# Nanobody design against a DUF1292 domain-containing protein

The target was a DUF1292 domain-containing protein from the Terrabacteria group.

Target sequence: MSRISIKNMDGTMEEVDLVNAFKINELNKRFVILSKGESAGEGMSKIYVSEFIENEPGVYSLVGIKDDQIWQRVKEAMKQIVES

Starting nanobody, numbered sequentially along the chain: QVQLVESGGGSVQAGGSLRLSCAASGNTSRINVMGWFRQGPGKEREGVASISRVNGNTYYTDSVKGRFTISQDNAKNTIYLQMNSLKPEDTAMYFCAGKSLLDLDPGVIVLKMYWGRGTQVTVSS

In silico complex, binder last:
Amino acid sequence: MSRISIKNMDGTMEEVDLVNAFKINELNKRFVILSKGESAGEGMSKIYVSEFIENEPGVYSLVGIKDDQIWQRVKEAMKQIVES
Amino acid sequence: QVQLVESGGGSVQAGGSLRLSCAASGNTSRINVMGWFRQGPGKEREGVASISRVNGNTYYTDSVKGRFTISQDNAKNTIYLQMNSLKPEDTAMYFCAGKSLLDLDPGVIVLKMYWGRGTQVTVSS
């Protein structure tokens, strides 16, 4: 798991763990799965999913997922990810 | 209320084979991915192989590619790990794991991991 720097929408920089990245072709959008090491209870971890734009090598801007239909498609794609 | 029960562990000489099974019971409908982790003496637990219950996609860590095969029997809620060409470095406690995704808000997910108690695999030279 790699640590990466991301550029938030407000311009601030944050270091997070990159868990995975994937593309949903029908949406022509790329997404990243990020972790801040947060527990959500026994056996549970909190993870974040955002659309991303790579501004420079290793530097990403996050685009929030606010459209419910996009979010549902993202959740379906994540149920198929086996690599983490 | 999910239970994962491993079986098939044991001792074998290098070059031998073993087949692990993991039976899932309880409310398993939310488990999307199942797989195997292992923990050797003095080492951190590492992922070995996994399989999607949704589309059958598989993943293998590099050190087991070509030697291990993960498979599933959805009618029995069971996954298997066929381990061939075993090496002493494969010696570990092997744990079955299941993964569920629980969402809170758009863009935020709680990942729930379920674990079996493990089955020991010992490979002697």

All structures and effects described here came from computational prediction, and none was measured.

Round 1. With T58S+G107D, computed binding went down. In CDR3, G107 had formed a backbone hydrogen bond with V49 on a target strand, whereas D107 made no stable contact, and neighbouring V108 lost the target's Y48. A charged side chain may have fitted poorly where the backbones met, although the CDR2 swap was not tested separately. Position 58 only grazed the target's V82 with either residue.

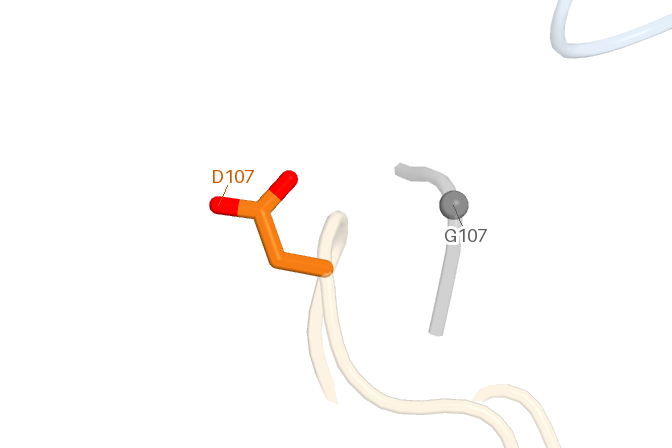
G107D, with the old binder overlaid on the new pose, the old residue gray, the new one orange and no target residue (otherwise blue) near enough to draw. Throughout, dashed lines are the polar contacts of just the one model drawn; a bond that most other predictions lack is treated as absent in the text.

Round 2. L101I+V110T weakened the modelled interaction. Isoleucine at CDR3 position 101 kept leucine's contacts with M78 and K79 on a target helix. V110 had rested against the target's A40 and M44, but T110 retained only M44. A hydroxyl in place of a methyl group plausibly suited this nonpolar patch less well.

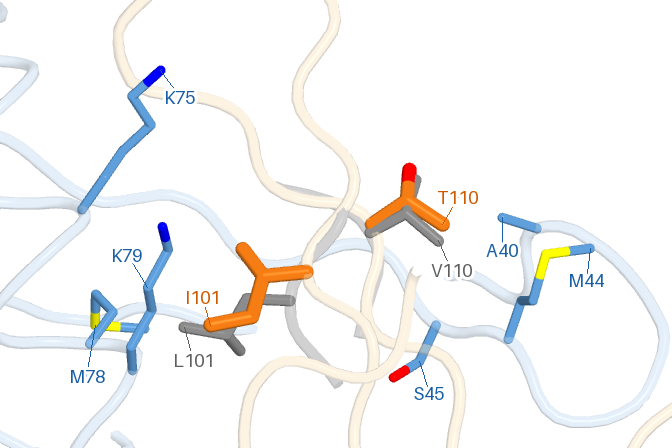
L101I+V110T, with the target's A40, M44, M78 and K79.

Round 3. The CDR2 pair S50I+Y59K ranked lower. I50 lay against the target's V82 and E83 but could not make serine's hydrogen bond to the V82 backbone. Y59 had covered both target residues, while K59 hardly reached V82. The binder's V33 also lost V82, and its K99 lost a hydrogen bond to the target's I81 backbone, suggesting a looser hold on this whole loop.

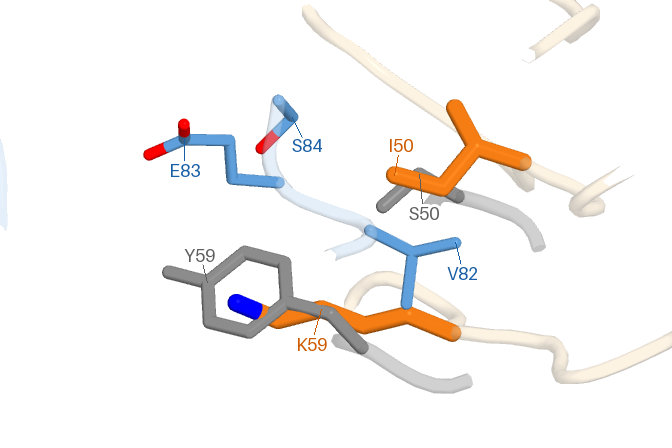
S50I+Y59K, with the target's V82, E83 and S84.

Round 4. S52T+G107D was predicted to diminish binding sharply. S52 in CDR2 had sat loosely beside the target's K79, Q80 and V82, and G107 had paired with its V49. The variant could not be placed reliably, so its contacts offered no explanation. Aspartate at 107 had now featured in both this decline and that of round 1, making it the likelier cause.

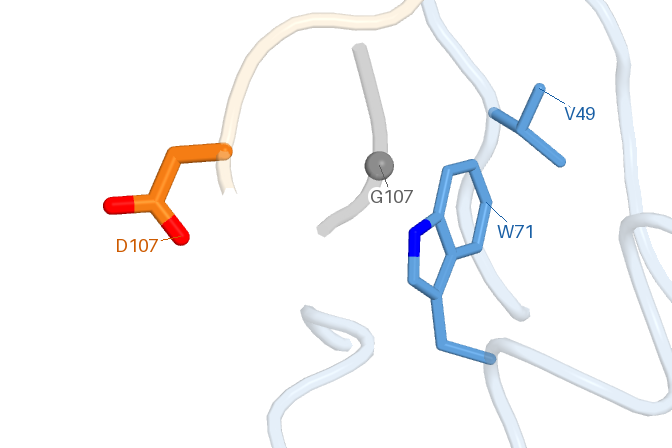
G107D, with the variant overlaid on the earlier pose beside the target's V49 and W71.

Round 5. Computed binding fell steeply with L101E+L111A, and the model found no dependable arrangement for the complex. L101 had contacted the target's M78 and K79, while L111 had paired with its S45 backbone. Placing a charge beside methionine and trimming a leucine could each have removed useful nonpolar surface, but their effects could not be separated.

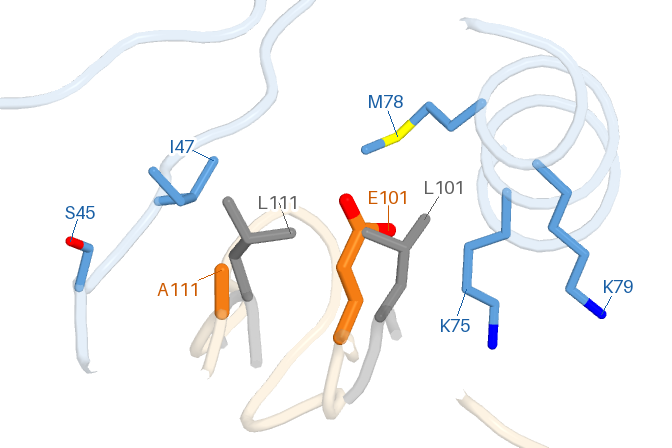
L101E+L111A, with the target's S45, I47, M78 and K79.

Round 6. I109L+L111Y was expected to reduce affinity greatly. Both CDR3 positions kept their backbone hydrogen bonds, to the target's I47 and S45 respectively. L109 added the target's K75 to isoleucine's contacts with I47, W71 and M78, and Y111 leaned on S45 and I47. Elsewhere, however, the binder's V33 and S50 lost the target's V82, and V54 lost Q80. The reshaped side chains may have shifted the nanobody, gaining local contact at the expense of CDR1 and CDR2.

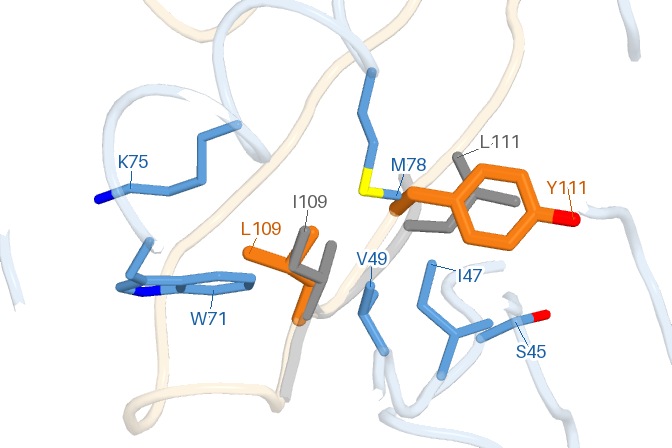
I109L+L111Y, with the target's S45, I47, W71, K75 and M78.

Round 7. D105R+V110I strengthened the modelled interaction and became the running best. I110 kept valine's contacts with the target's A40 and M44 and also reached K46, consistent with a patch that accommodated a larger nonpolar group. D105 had only brushed the target's W71, and R105 sat near the like charge of K46. That placement offered no obvious benefit, so the contacts pointed to I110, though neither swap was isolated.

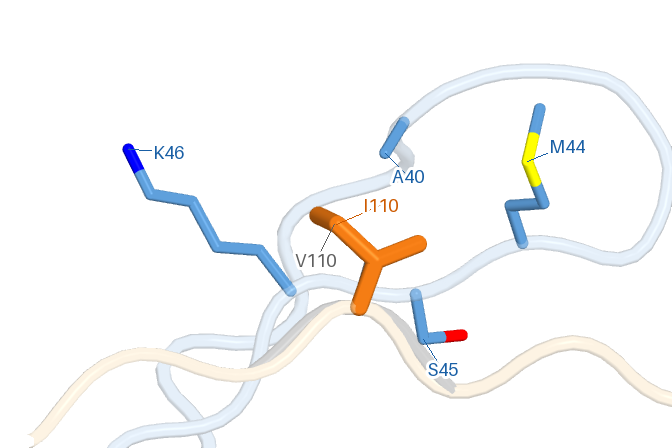
V110I, with the target's A40, M44, S45 and K46.

Round 8. Y59R+K112F ranked far below the running best. R59 retained the target's V82 but gave up E83, and the binder's S50 lost its hydrogen bond to V82. In CDR3, F112 still touched the target's M44 but lacked lysine's hydrogen bond to the E42 backbone. Losing polar anchors in separate regions probably contributed to the drop.

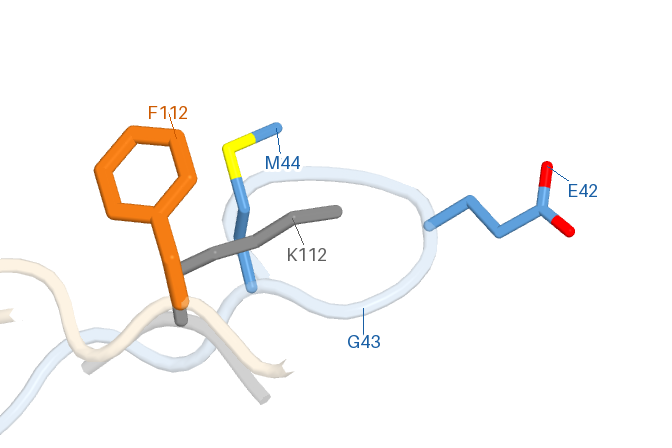
K112F, with the target's E42, G43 and M44.

Round 9. N32H+D103N left computed binding about unchanged and was not kept. In CDR1, histidine met the target's K79 as asparagine had. In CDR3, N103 stayed against the target's K75 but exchanged aspartate's salt bridge to it for a hydrogen bond to W71, which may have compensated.

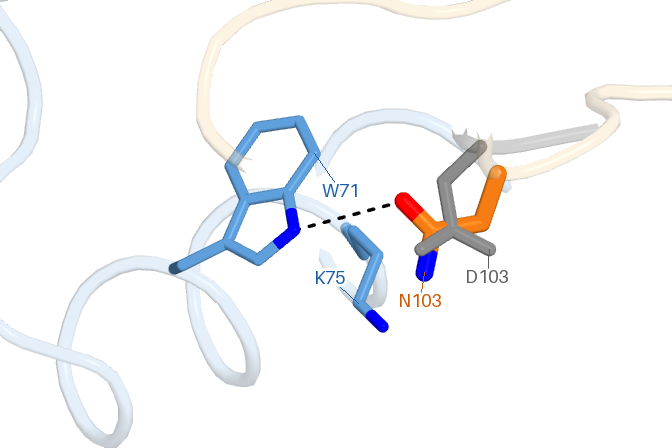
D103N, with the target's W71 and K75.

Round 10. K99R+P106K was predicted to boost binding, and both CDR3 swaps were carried forward. R99 preserved lysine's hydrogen bond to the target's I81 backbone and added another to that of M78, as arginine's broad, donor-rich tip allows. P106 had touched the target's W71, while K106 also lay along K66 and formed a salt bridge with D68. The binder's D103 gained contact and a hydrogen bond with W71, and L111 reached the target's I47. Either swap could have driven the gain.

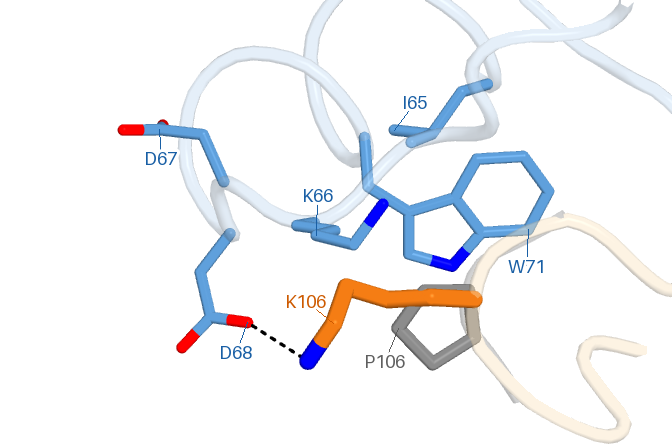
P106K, with the target's K66, D68 and W71.

Round 11. S52L+K106R ranked about level with the running best, which was retained. R106 kept the salt bridge to the target's D68 and added hydrogen bonds to the I65 and K66 backbones. L52 pressed against the target's Q80 and V82 more fully than serine had, but the binder's V54 lost Q80 and N55 lost its hydrogen bond to it. Gains and losses may have cancelled.

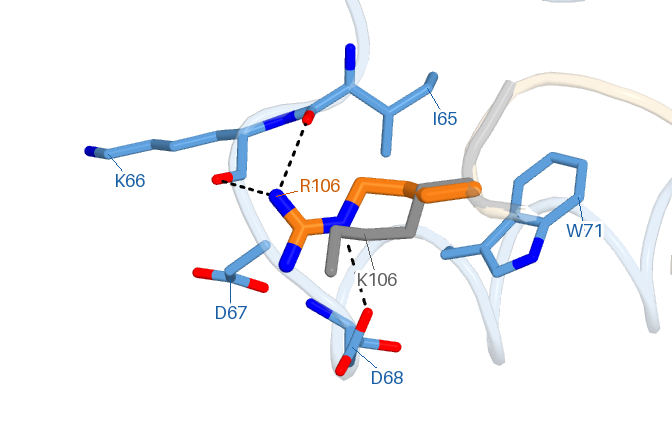
K106R, with the target's I65, K66, D67, D68 and W71.

Round 12. The modelled interaction held roughly steady with S52V+L111V, and the pair was not adopted. V111 preserved leucine's backbone bond to the target's S45 and its contact with I47. V52 met the target's Q80 and V82 but appeared to displace the binder's V54 and N55 from their packing against Q80. Extra bulk at 52 again seemed merely to redistribute contact.

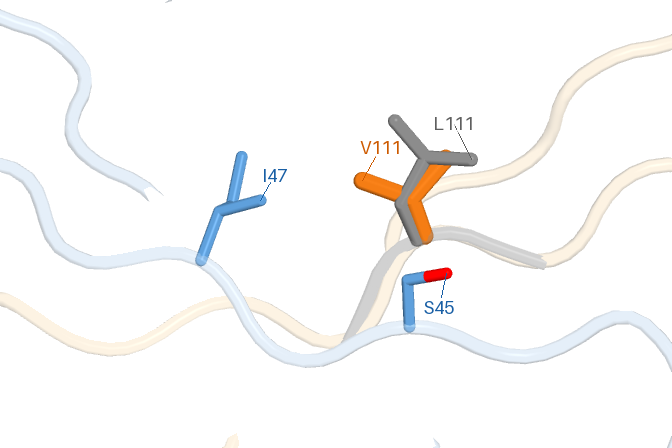
L111V, with the target's S45 and I47.

Round 13. L101F+L111V was expected to enhance affinity and became the running best. F101 contacted the target's M78 and K79, and V111 its S45 and I47, just as the leucines had. In CDR2, S52 and N57 gained hydrogen bonds to the target's K79 and Q80 backbones respectively, and N57 settled against V82. Since L111V had belonged to a neutral pair in round 12, the aromatic ring may have seated the binder better along the helix, but it was never tested alone.

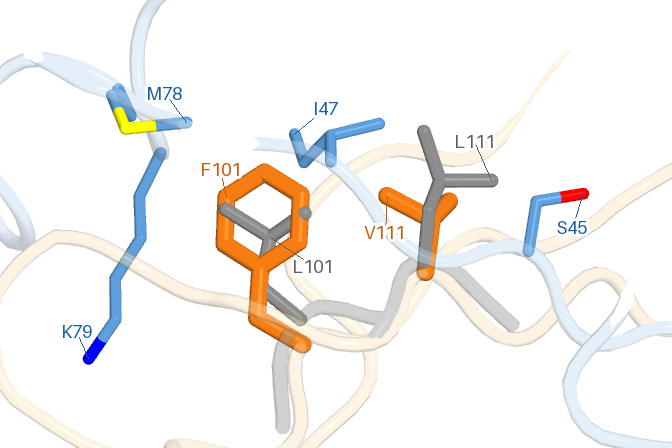
L101F+L111V, with the target's S45, I47, M78 and K79.

Round 14. Computed binding went down with R105K+I109F. K105 avoided arginine's closeness to the target's K46 and only skimmed W71. F109 kept isoleucine's contacts and added the target's V49 and K75, but the CDR2 contacts gained in round 13 disappeared. As in round 6, wider contact at 109 coincided with losses in CDR2, suggesting that this site demanded a particular shape.

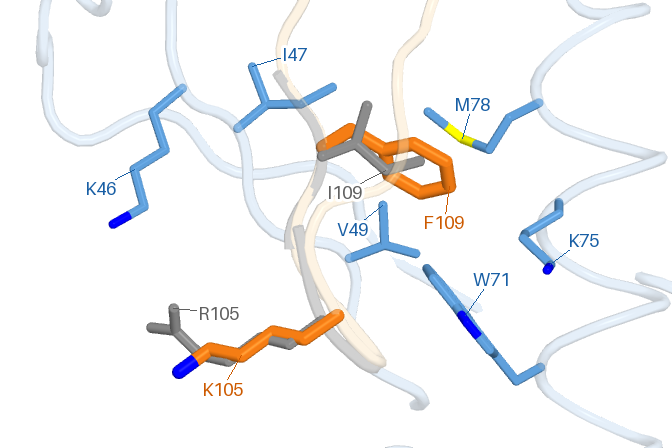
R105K+I109F, with the target's K46, I47, V49, W71, K75 and M78.

Round 15. D103E+L104Y made little difference to predicted binding and was set aside. E103 kept the salt bridge to the target's K75 and the hydrogen bond to W71. Y104 rested on the target's K46, which leucine had scarcely reached, and R105 no longer sat near that charge. Possibly offsetting this, the binder's I109 lost the target's M78, and N57 lost its hydrogen bond to Q80.

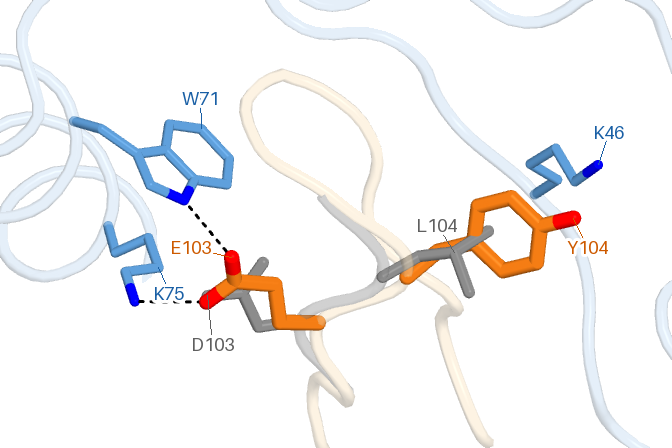
D103E+L104Y, with the target's K46, W71 and K75.

Round 16. G107S+V108I ranked lower. S107 kept glycine's backbone pairing with the target's V49 and added hydrogen bonds to the V49 and I65 backbones, while I108 contacted the target's K46 and Y48 as valine had. The contacts did not explain the decline. Together with the aspartate variants, it hinted that 107 needed glycine's small size or backbone flexibility.

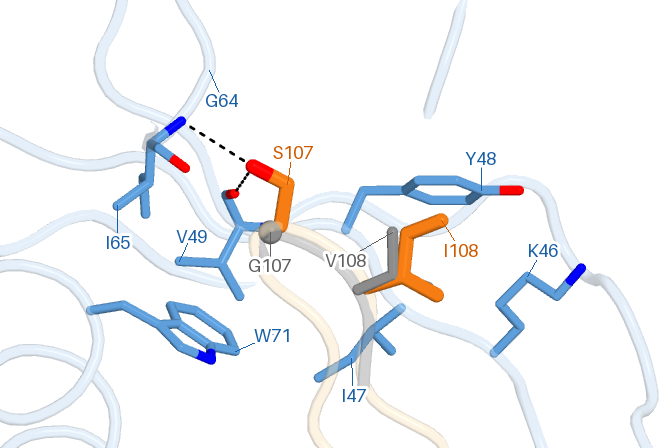
G107S+V108I, with the target's K46, Y48, V49 and I65.

The best design overall came from round 13 and carried K99R+L101F+D105R+P106K+V110I+L111V. It ranked far above the starting nanobody, with a confidently predicted interface.

Final sequence: QVQLVESGGGSVQAGGSLRLSCAASGNTSRINVMGWFRQGPGKEREGVASISRVNGNTYYTDSVKGRFTISQDNAKNTIYLQMNSLKPEDTAMYFCAGRSFLDLRKGVIIVKMYWGRGTQVTVSS

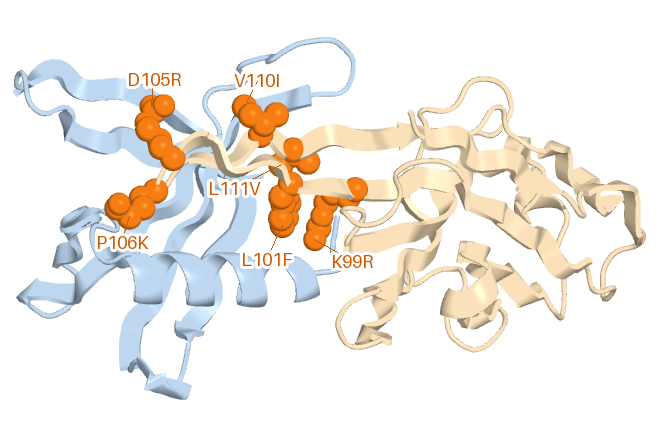
The final complex, with the target pale blue, the binder pale orange and the side chains changed from the start as orange spheres.

For this target, the predictions favored a CDR3 whose residues 107, 109, 111 and 113 paired backbone to backbone with the target's V49, I47, S45 and G43. Along that stretch they favored glycine at 107, isoleucine at 109 against the target's I47, W71 and M78, isoleucine at 110 over A40 and M44, valine or leucine at 111, and lysine at 112 to reach the E42 backbone. Around the target's helix, the preferred combination had arginine at 99, phenylalanine at 101, an acid or amide at 103 near W71 and K75, and a positive side chain at 106 facing D68. In CDR2, it retained S50, Y59 and the polar residues holding the target's K79 to E83.

Because swaps came in pairs, the cautions remained inferences. The predictions argued against a side chain at 107, leucine or phenylalanine at 109, a polar group at 110, and positive residues in place of Y59. They also disfavored removing the side-chain hydrogen bonds at 50 and 112, and adding CDR3 contacts at the cost of CDR2's hold on the target.